# Side-chain replacements in a minibinder for an Acidiphilium CHRD domain-containing protein

A loop valine offers a small hydrophobic knob on the target, a CHRD domain-containing protein from Acidiphilium. The starting binder, 65 residues long, gathers several side chains around it.

Target sequence: MRLSATRIMPLTAAAVIAFSGVALAKVTYLHATLAPGAAVTGSMGKGKMTGHYNSNTHMLYWHVVYSHLTSKVTMSHFHGPAKPGENAPVLVPISGPHASPITGHAKITADQAKVLLDGMAYVNVHTVKFPAGEIRGQVETGK

Starting binder: EEEEEEVFENEEELEQAYKIIYPQMRKKDPEAAREFRRAFRKYFGKNFKKAERILMAFMYLFFSQ

Predicted complex (target, then binder):
């Protein structure tokens, strides 16, 4: 999208549609619903991630709440690229502290952002009893 | 420095975490698990923060794919 809404002086009758460069939407909201993955038995854990990505600053922000986990949280990450149900390497670490709510931010690369914005990332929470991950959820755009 | 390492409240809790996690590490990679055990035991009971940091670092190596 290359020339935004504020551009009438150069615009034409067709320009209602063909306009020049302008401010792009710089904030994309993200969310995920976290639940135990298919390989996890014996967990009643649940959680929710909300966040946003600012394309001007390349900053990713997150807020993760969880409850009913079996043991202390040890790590949390965004993983990708992966379709729902697939496993993938760490895409963006979610640094501590890991007590709920987990909040934070990180500057990320364009490639990392593309994975997140394409719906190809999931967020997870690892615990002592489930060190490979107790709950996870695919990251979706939107509030 | 890493001062955000308040995952475990005391040595008893840290030891219980070790007992749960070490067998899983051993199953994935016995040689790396032996290195973990040696490093953890070197500091457990002597330097709580360092022992905790070792557990967390090796959990990352084993379980963050």
């Amino acid at each position: 999208m290359r020339l935004s809404a504020t551009r009438i002086m150069p615009l034409t009758a067709a320009a209602v549609i063909a306009f020049s460069g302008v401010a792009l939407a710089k904030v994309t909201y993200l969310h995920a619903t976290l639940a135990p993955g298919a390989a996890v038995t014996g967990s009643m854990g649940k959680g929710k991630m909300t966040g946003h990505y600012n394309s001007n600053t390349h900053m990713l922000y997150w807020h993760v709440v969880y409850s009913h986990l079996t043991s202390k949280v040890t790590m949390s990450h965004f993983h990708g690229p992966a379709k729902p149900g697939e496993n993938a390497p760490v895409l963006v670490p979610i640094s501590g502290p890991h007590a709920s709510p987990i909040t934070g931010h990180a500057k990320i690369t364009a490639d990392q952002a593309k994975v997140l914005l394409d719906g190809m990332a999931y967020v997870n929470v690892h615990t002592v009893k489930f060190p490979a991950g107790e709950i996870r959820g695919q990251v979706e755009t939107g509030k | 420095e890493e001062e955000e390492e308040e995952v475990f409240e005391n040595e008893e809790e840290l030891e219980q975490a070790y007992k749960i996690i070490y067998p899983q590490m051993r199953k994935k990679d016995p040689e790396a698990a032996r290195e973990f055990r040696r490093a953890f035991r070197k500091y457990f009971g002597k330097n709580f923060k360092k022992a905790e940091r070792i557990l967390m670092a090796f959990m990352y190596l084993f379980f963050s794919q």

Binder F8 and the helix 1 residues A17, I20 and I21 surround this valine, V128. Binder V7 and E13 engage target K72, while helix 3 lies against target T74, M75, P131 and A132. All structures and binding outcomes here are predictions, with no affinity measurements behind them. Each candidate is made from the running best and compared with it.

## 1. I21->Y + Q24->Y

In helix 1, binder I21 rests on target V128, and Q24 on target P131. With tyrosine at both positions, the candidate is predicted to bind far worse. No reliable binding pose emerges. The two rings may be too bulky for this loop, but their effects cannot be separated.

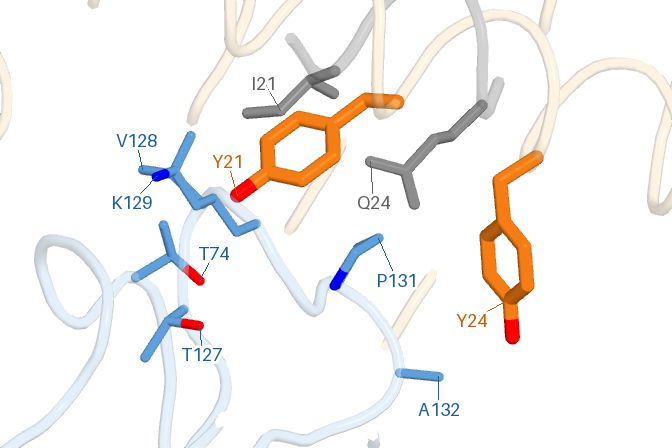
I21->Y + Q24->Y near target V128, K129 and P131, with old side chains gray, new ones orange and target residues blue. Dashes in these pictures mark polar contacts in a single prediction; the discussion ignores those that don't recur across predictions.

## 2. S64->A

Binder S64, in the loop after helix 3, grazes target M75, H77, H79 and V90. Alanine is expected to enhance affinity, and this candidate becomes the running best. A64 settles against M75, whose nonpolar side chain probably suits a methyl group better than a hydroxyl.

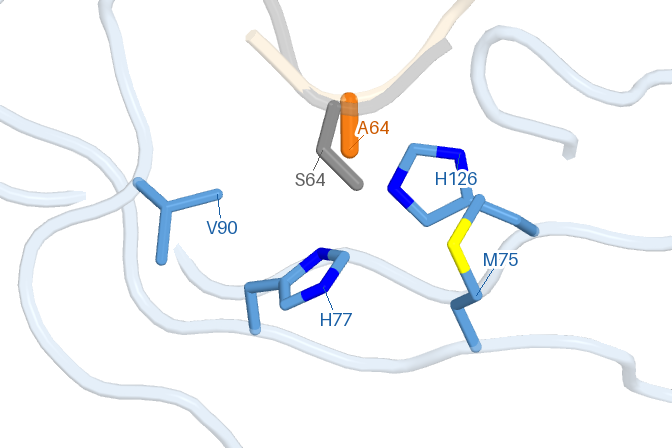
S64->A beside target M75, H77, V90 and H126.

## 3. E35->K

Binder E35, in helix 2, has no lasting contact with the target. Reversing its charge leaves predicted binding about the same, and the replacement is not kept. K35 also stays clear of the target. Elsewhere, binder E9 gains a salt bridge to target K72, without evident benefit.

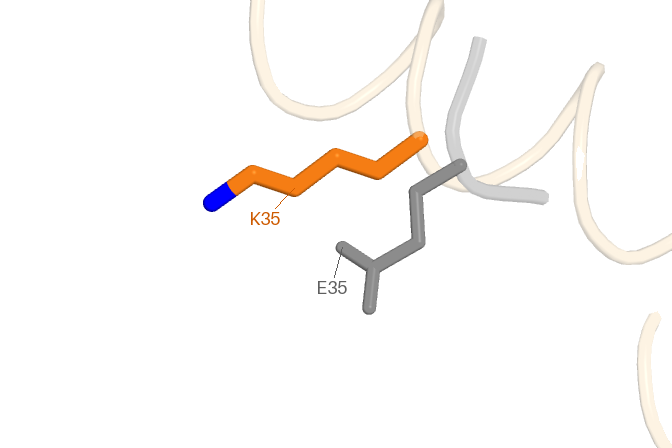
E35->K, with no target residue near enough to draw.

## 4. E4->S + E9->L

Both glutamates lie in the binder's N-terminal loop, where E4 has no stable partner and E9 brushes target K72. The pair underperforms severely in silico. The binder can no longer be placed with confidence. Losing negative charge near K72 may contribute, but such sparse contacts do not explain so large a drop.

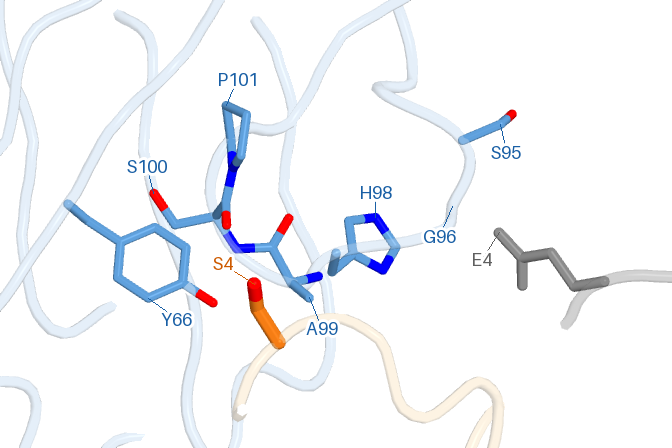
E4->S laid onto the earlier design's pose, near target S95, G96 and H98.

## 5. Q24->W

In the running best, binder Q24 touches target P131 and hydrogen-bonds to the backbone of target K129. Tryptophan is predicted to impair binding. W24 still meets P131 but loses the hydrogen bond, suggesting that a large ring cannot make up for this polar link.

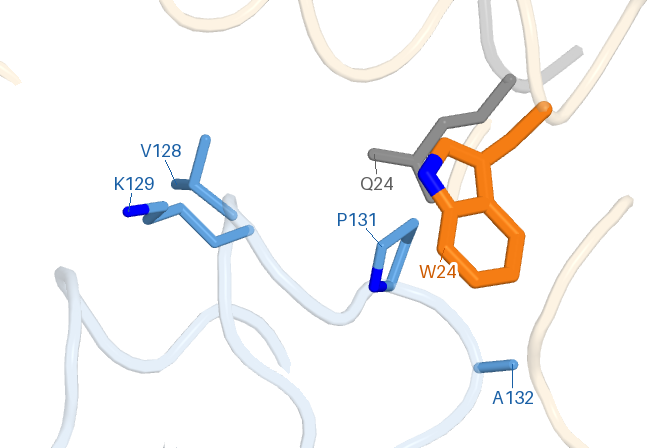
Q24->W beside target V128, K129, P131 and A132.

## 6. E5->M

Binder E5, in the N-terminal loop, makes no persistent target contact. Methionine is about level by the score, so glutamate stays. M5 only skims target P97 and H98, and the salt bridge from binder E9 to target K72 again appears with no clear advantage.

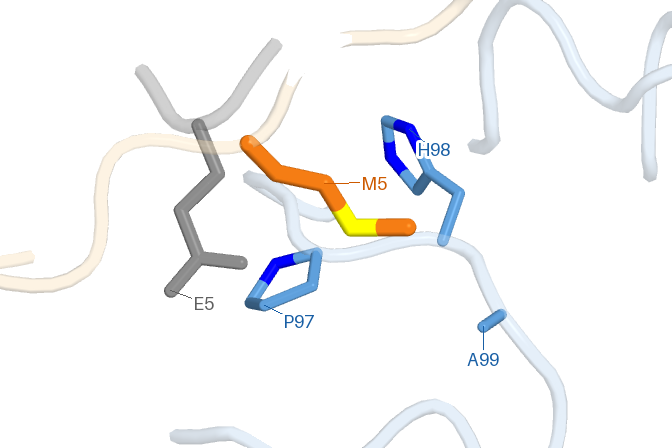
E5->M near target P97, H98 and A99.

## 7. V7->L + Y18->F

Binder loop residue V7 forms a backbone hydrogen bond with target K72, while Y18 in helix 1 has no regular target partner. Together the replacements are expected to reduce affinity. L7 keeps the bond and also reaches target T74, and F18 remains out of contact. These contacts do not explain the loss, which could stem from either replacement.

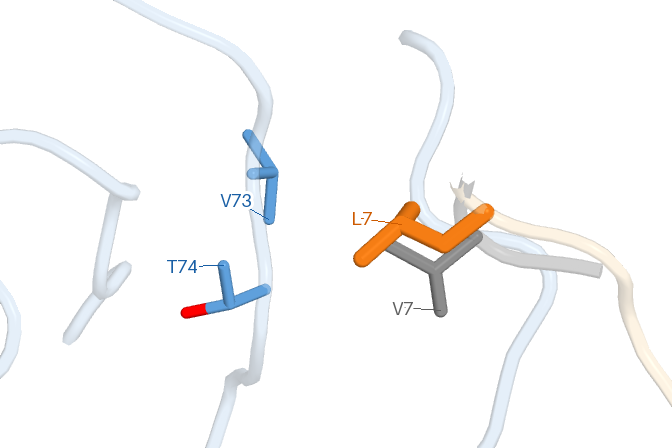
V7->L beside target V73 and T74.

## 8. E13->D + A17->L

In helix 1, binder E13 lies along target K72 and forms a salt bridge with it, while A17 sits against target V128. This candidate is far inferior by the score. It yields no dependable pose. The shorter aspartate may struggle to reach K72, and leucine may crowd V128, but neither effect is isolated.

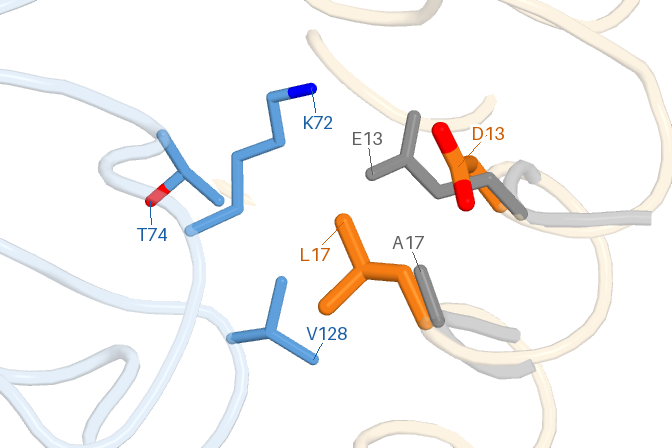
E13->D + A17->L laid onto the earlier design's pose, with target K72, T74 and V128.

## 9. F63->H

Binder F63, in helix 3, covers target P131 and A132. Histidine is predicted to impair binding greatly. The model finds no convincing arrangement of the complex. Proline and alanine offer a nonpolar surface, which a phenyl ring probably matches better than the smaller, more polar imidazole.

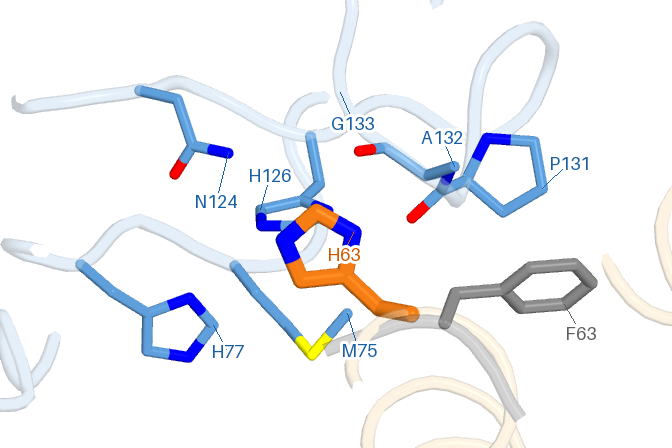
F63->H laid onto the earlier design's pose, near target M75, H126, P131 and A132.

## 10. E4->R

This replacement reverses the charge of binder E4, a loop residue with no steady hold on the target. Predicted affinity is essentially unchanged, and the running best stands. R4 finds no partner either. This tolerance hints that E9->L caused the loss in candidate 4, although serine at position 4 is not tested alone.

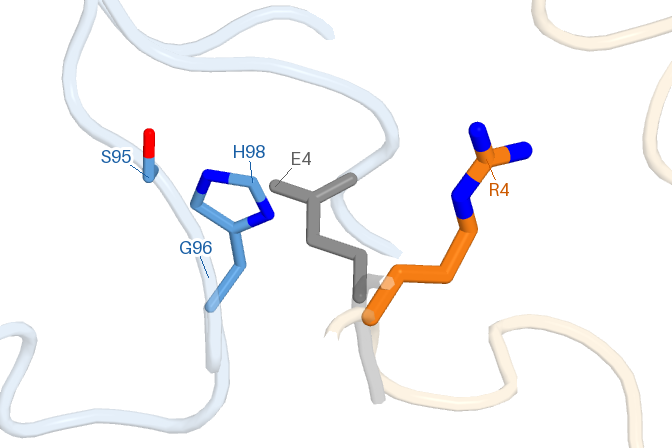
E4->R near target S95, G96 and H98.

## 11. I20->F

Binder I20, in helix 1, leans on target V128. The phenylalanine candidate underperforms in silico. F20 touches target K129 as well as V128, so wider contact does not guarantee a better result. A flat ring may fit the valine less snugly than a branched aliphatic chain does.

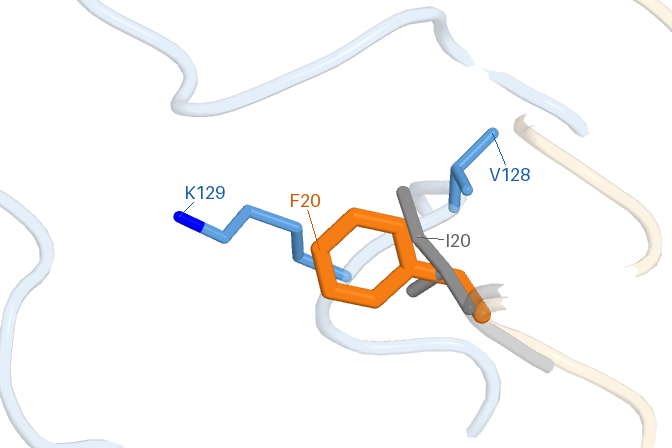
I20->F beside target V128 and K129.

## 12. E9->D + A17->I

Binder loop residue E9 lightly touches target K72, and A17 in helix 1 abuts target V128. A large reduction in affinity is expected from this pair. The binder's placement becomes uncertain. As in candidate 8, a bigger residue at position 17 may hold the helix away from V128, though the accompanying replacement could also be responsible.

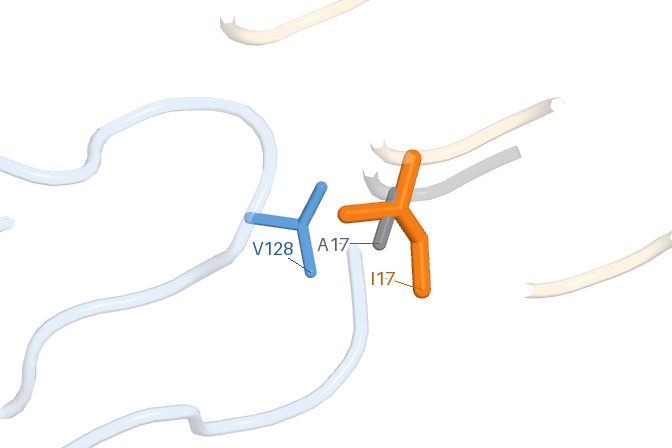
A17->I beside target V128.

## 13. I20->Q

Glutamine takes the place of binder I20, the helix 1 isoleucine resting on target V128. The candidate is predicted to bind much worse. No trustworthy pose remains. A polar amide is probably a poor partner for valine, which would explain why the nonpolar phenylalanine costs less at this position.

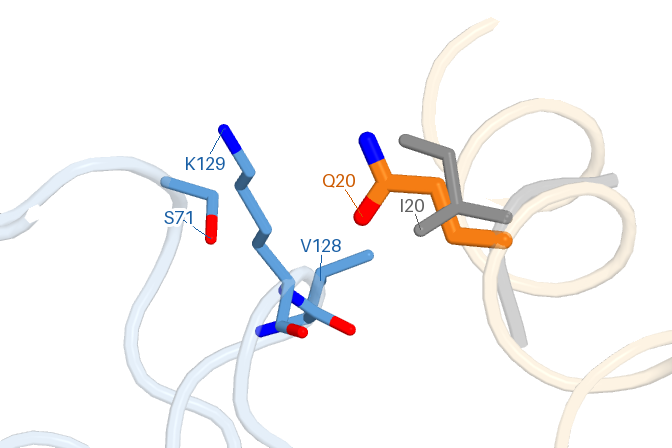
I20->Q laid onto the earlier design's pose, with target S71, V128 and K129.

## 14. Q24->E

Binder Q24, which contacts target P131 and bonds to the K129 backbone, becomes an acid of nearly the same shape. By the score, the result is inferior. E24 retains the P131 contact but not the hydrogen bond, and new contacts between binder E5 and target H98 do not compensate. Glutamine probably donates its hydrogen bond to a backbone carbonyl, which a carboxylate cannot do. Tryptophan loses the same bond.

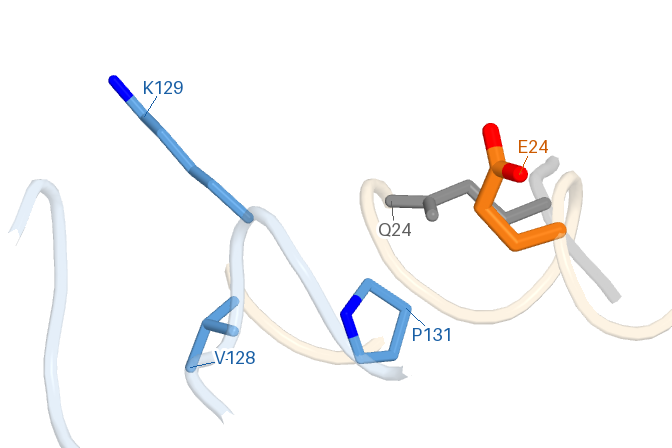
Q24->E beside target V128, K129 and P131.

## 15. E13->Y

Binder E13 extends from helix 1 to pair with target K72. Replacing it with tyrosine is expected to reduce affinity sharply. The complex has no well-defined pose. Tyrosine is bulky and uncharged, so the likely cause is loss of the salt bridge, which the shorter aspartate of candidate 8 may also have disturbed.

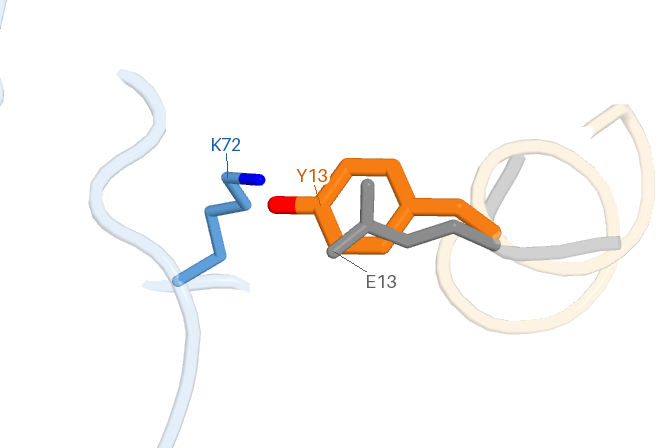
E13->Y beside target K72.

## 16. M59->L

Binder M59, in helix 3, spans target T74 and P131. Leucine outperforms it in silico and joins A64 in the running best. L59 keeps T74 but gives up P131, while binder E9 forms a salt bridge with target K72. That bridge brings no clear gain in candidates 3 and 6, so a likelier explanation is that the less flexible leucine fits T74 at a lower entropic cost.

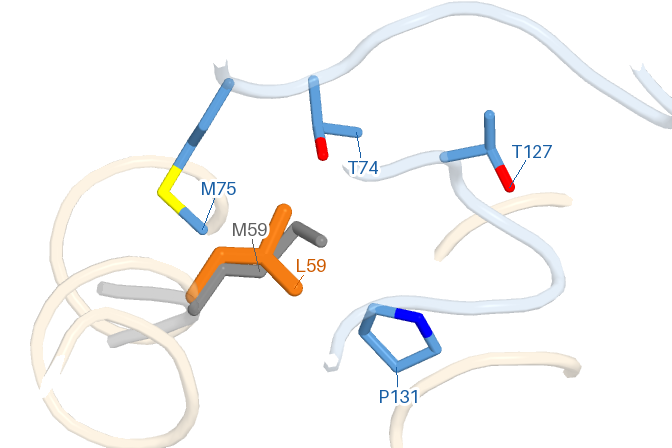
M59->L among target T74, M75, T127 and P131.

## 17. K27->A + F62->V

Neither binder K27 in helix 1 nor F62 in helix 3 keeps contact with the target. The pair is predicted to improve binding, and both replacements are carried forward. A27 and V62 also lack stable contacts, but binder E5 gains a hydrogen bond to target H98, and L59 now reaches target M75. The binder may sit slightly differently, an indirect effect that cannot be assigned to either replacement.

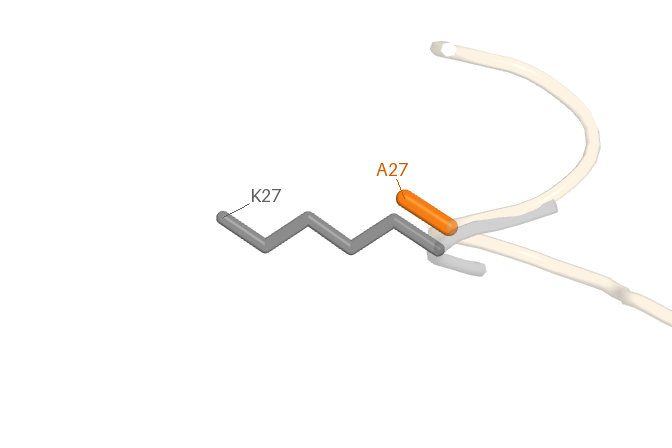
K27->A, with no target residue close enough to show.

## The final design and what the predictions favor

Candidate 17 is the overall best. It carries K27->A + M59->L + F62->V + S64->A, has a confidently modelled interface, and is predicted to bind far better than the starting binder.

Final binder: EEEEEEVFENEEELEQAYKIIYPQMRAKDPEAAREFRRAFRKYFGKNFKKAERILMAFLYLVFAQ

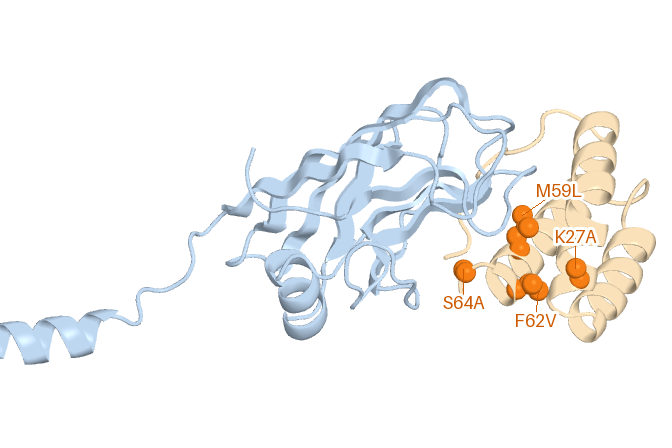
The final complex, with the target pale blue, the binder pale orange and side chains that differ from the start as orange spheres.

Around target V128, the predictions favor a close-fitting nonpolar cluster of binder F8, A17, I20 and I21. Position 20 does better with isoleucine than with an aromatic ring, and far better than with an amide. Extra bulk at 17 or 21 looks risky, although that evidence comes only from paired replacements.

Two polar contacts appear to anchor helix 1: glutamate at binder position 13 for a salt bridge to target K72, and glutamine at 24 for a hydrogen bond to the target K129 backbone. In the N-terminal loop, the V7 backbone also bonds to K72, and E5 bonds to target H98, although the value of these bonds is not isolated.

Along helix 3 and just beyond it, the predictions again favor nonpolar side chains: leucine at 59 against target T74 and M75, phenylalanine at 63 over P131 and A132, and alanine at 64 against M75. Binder M56 and Y60 complete this face but are untested. Residues without direct contact can also matter, as the pair at 27 and 62 suggests.

The predictions disfavor polar side chains at binder positions 20 and 63, removal of the acid at 13, and loss of the amide at 24. Added contacts alone are a poor guide, since several candidates gain them with no predicted improvement in binding.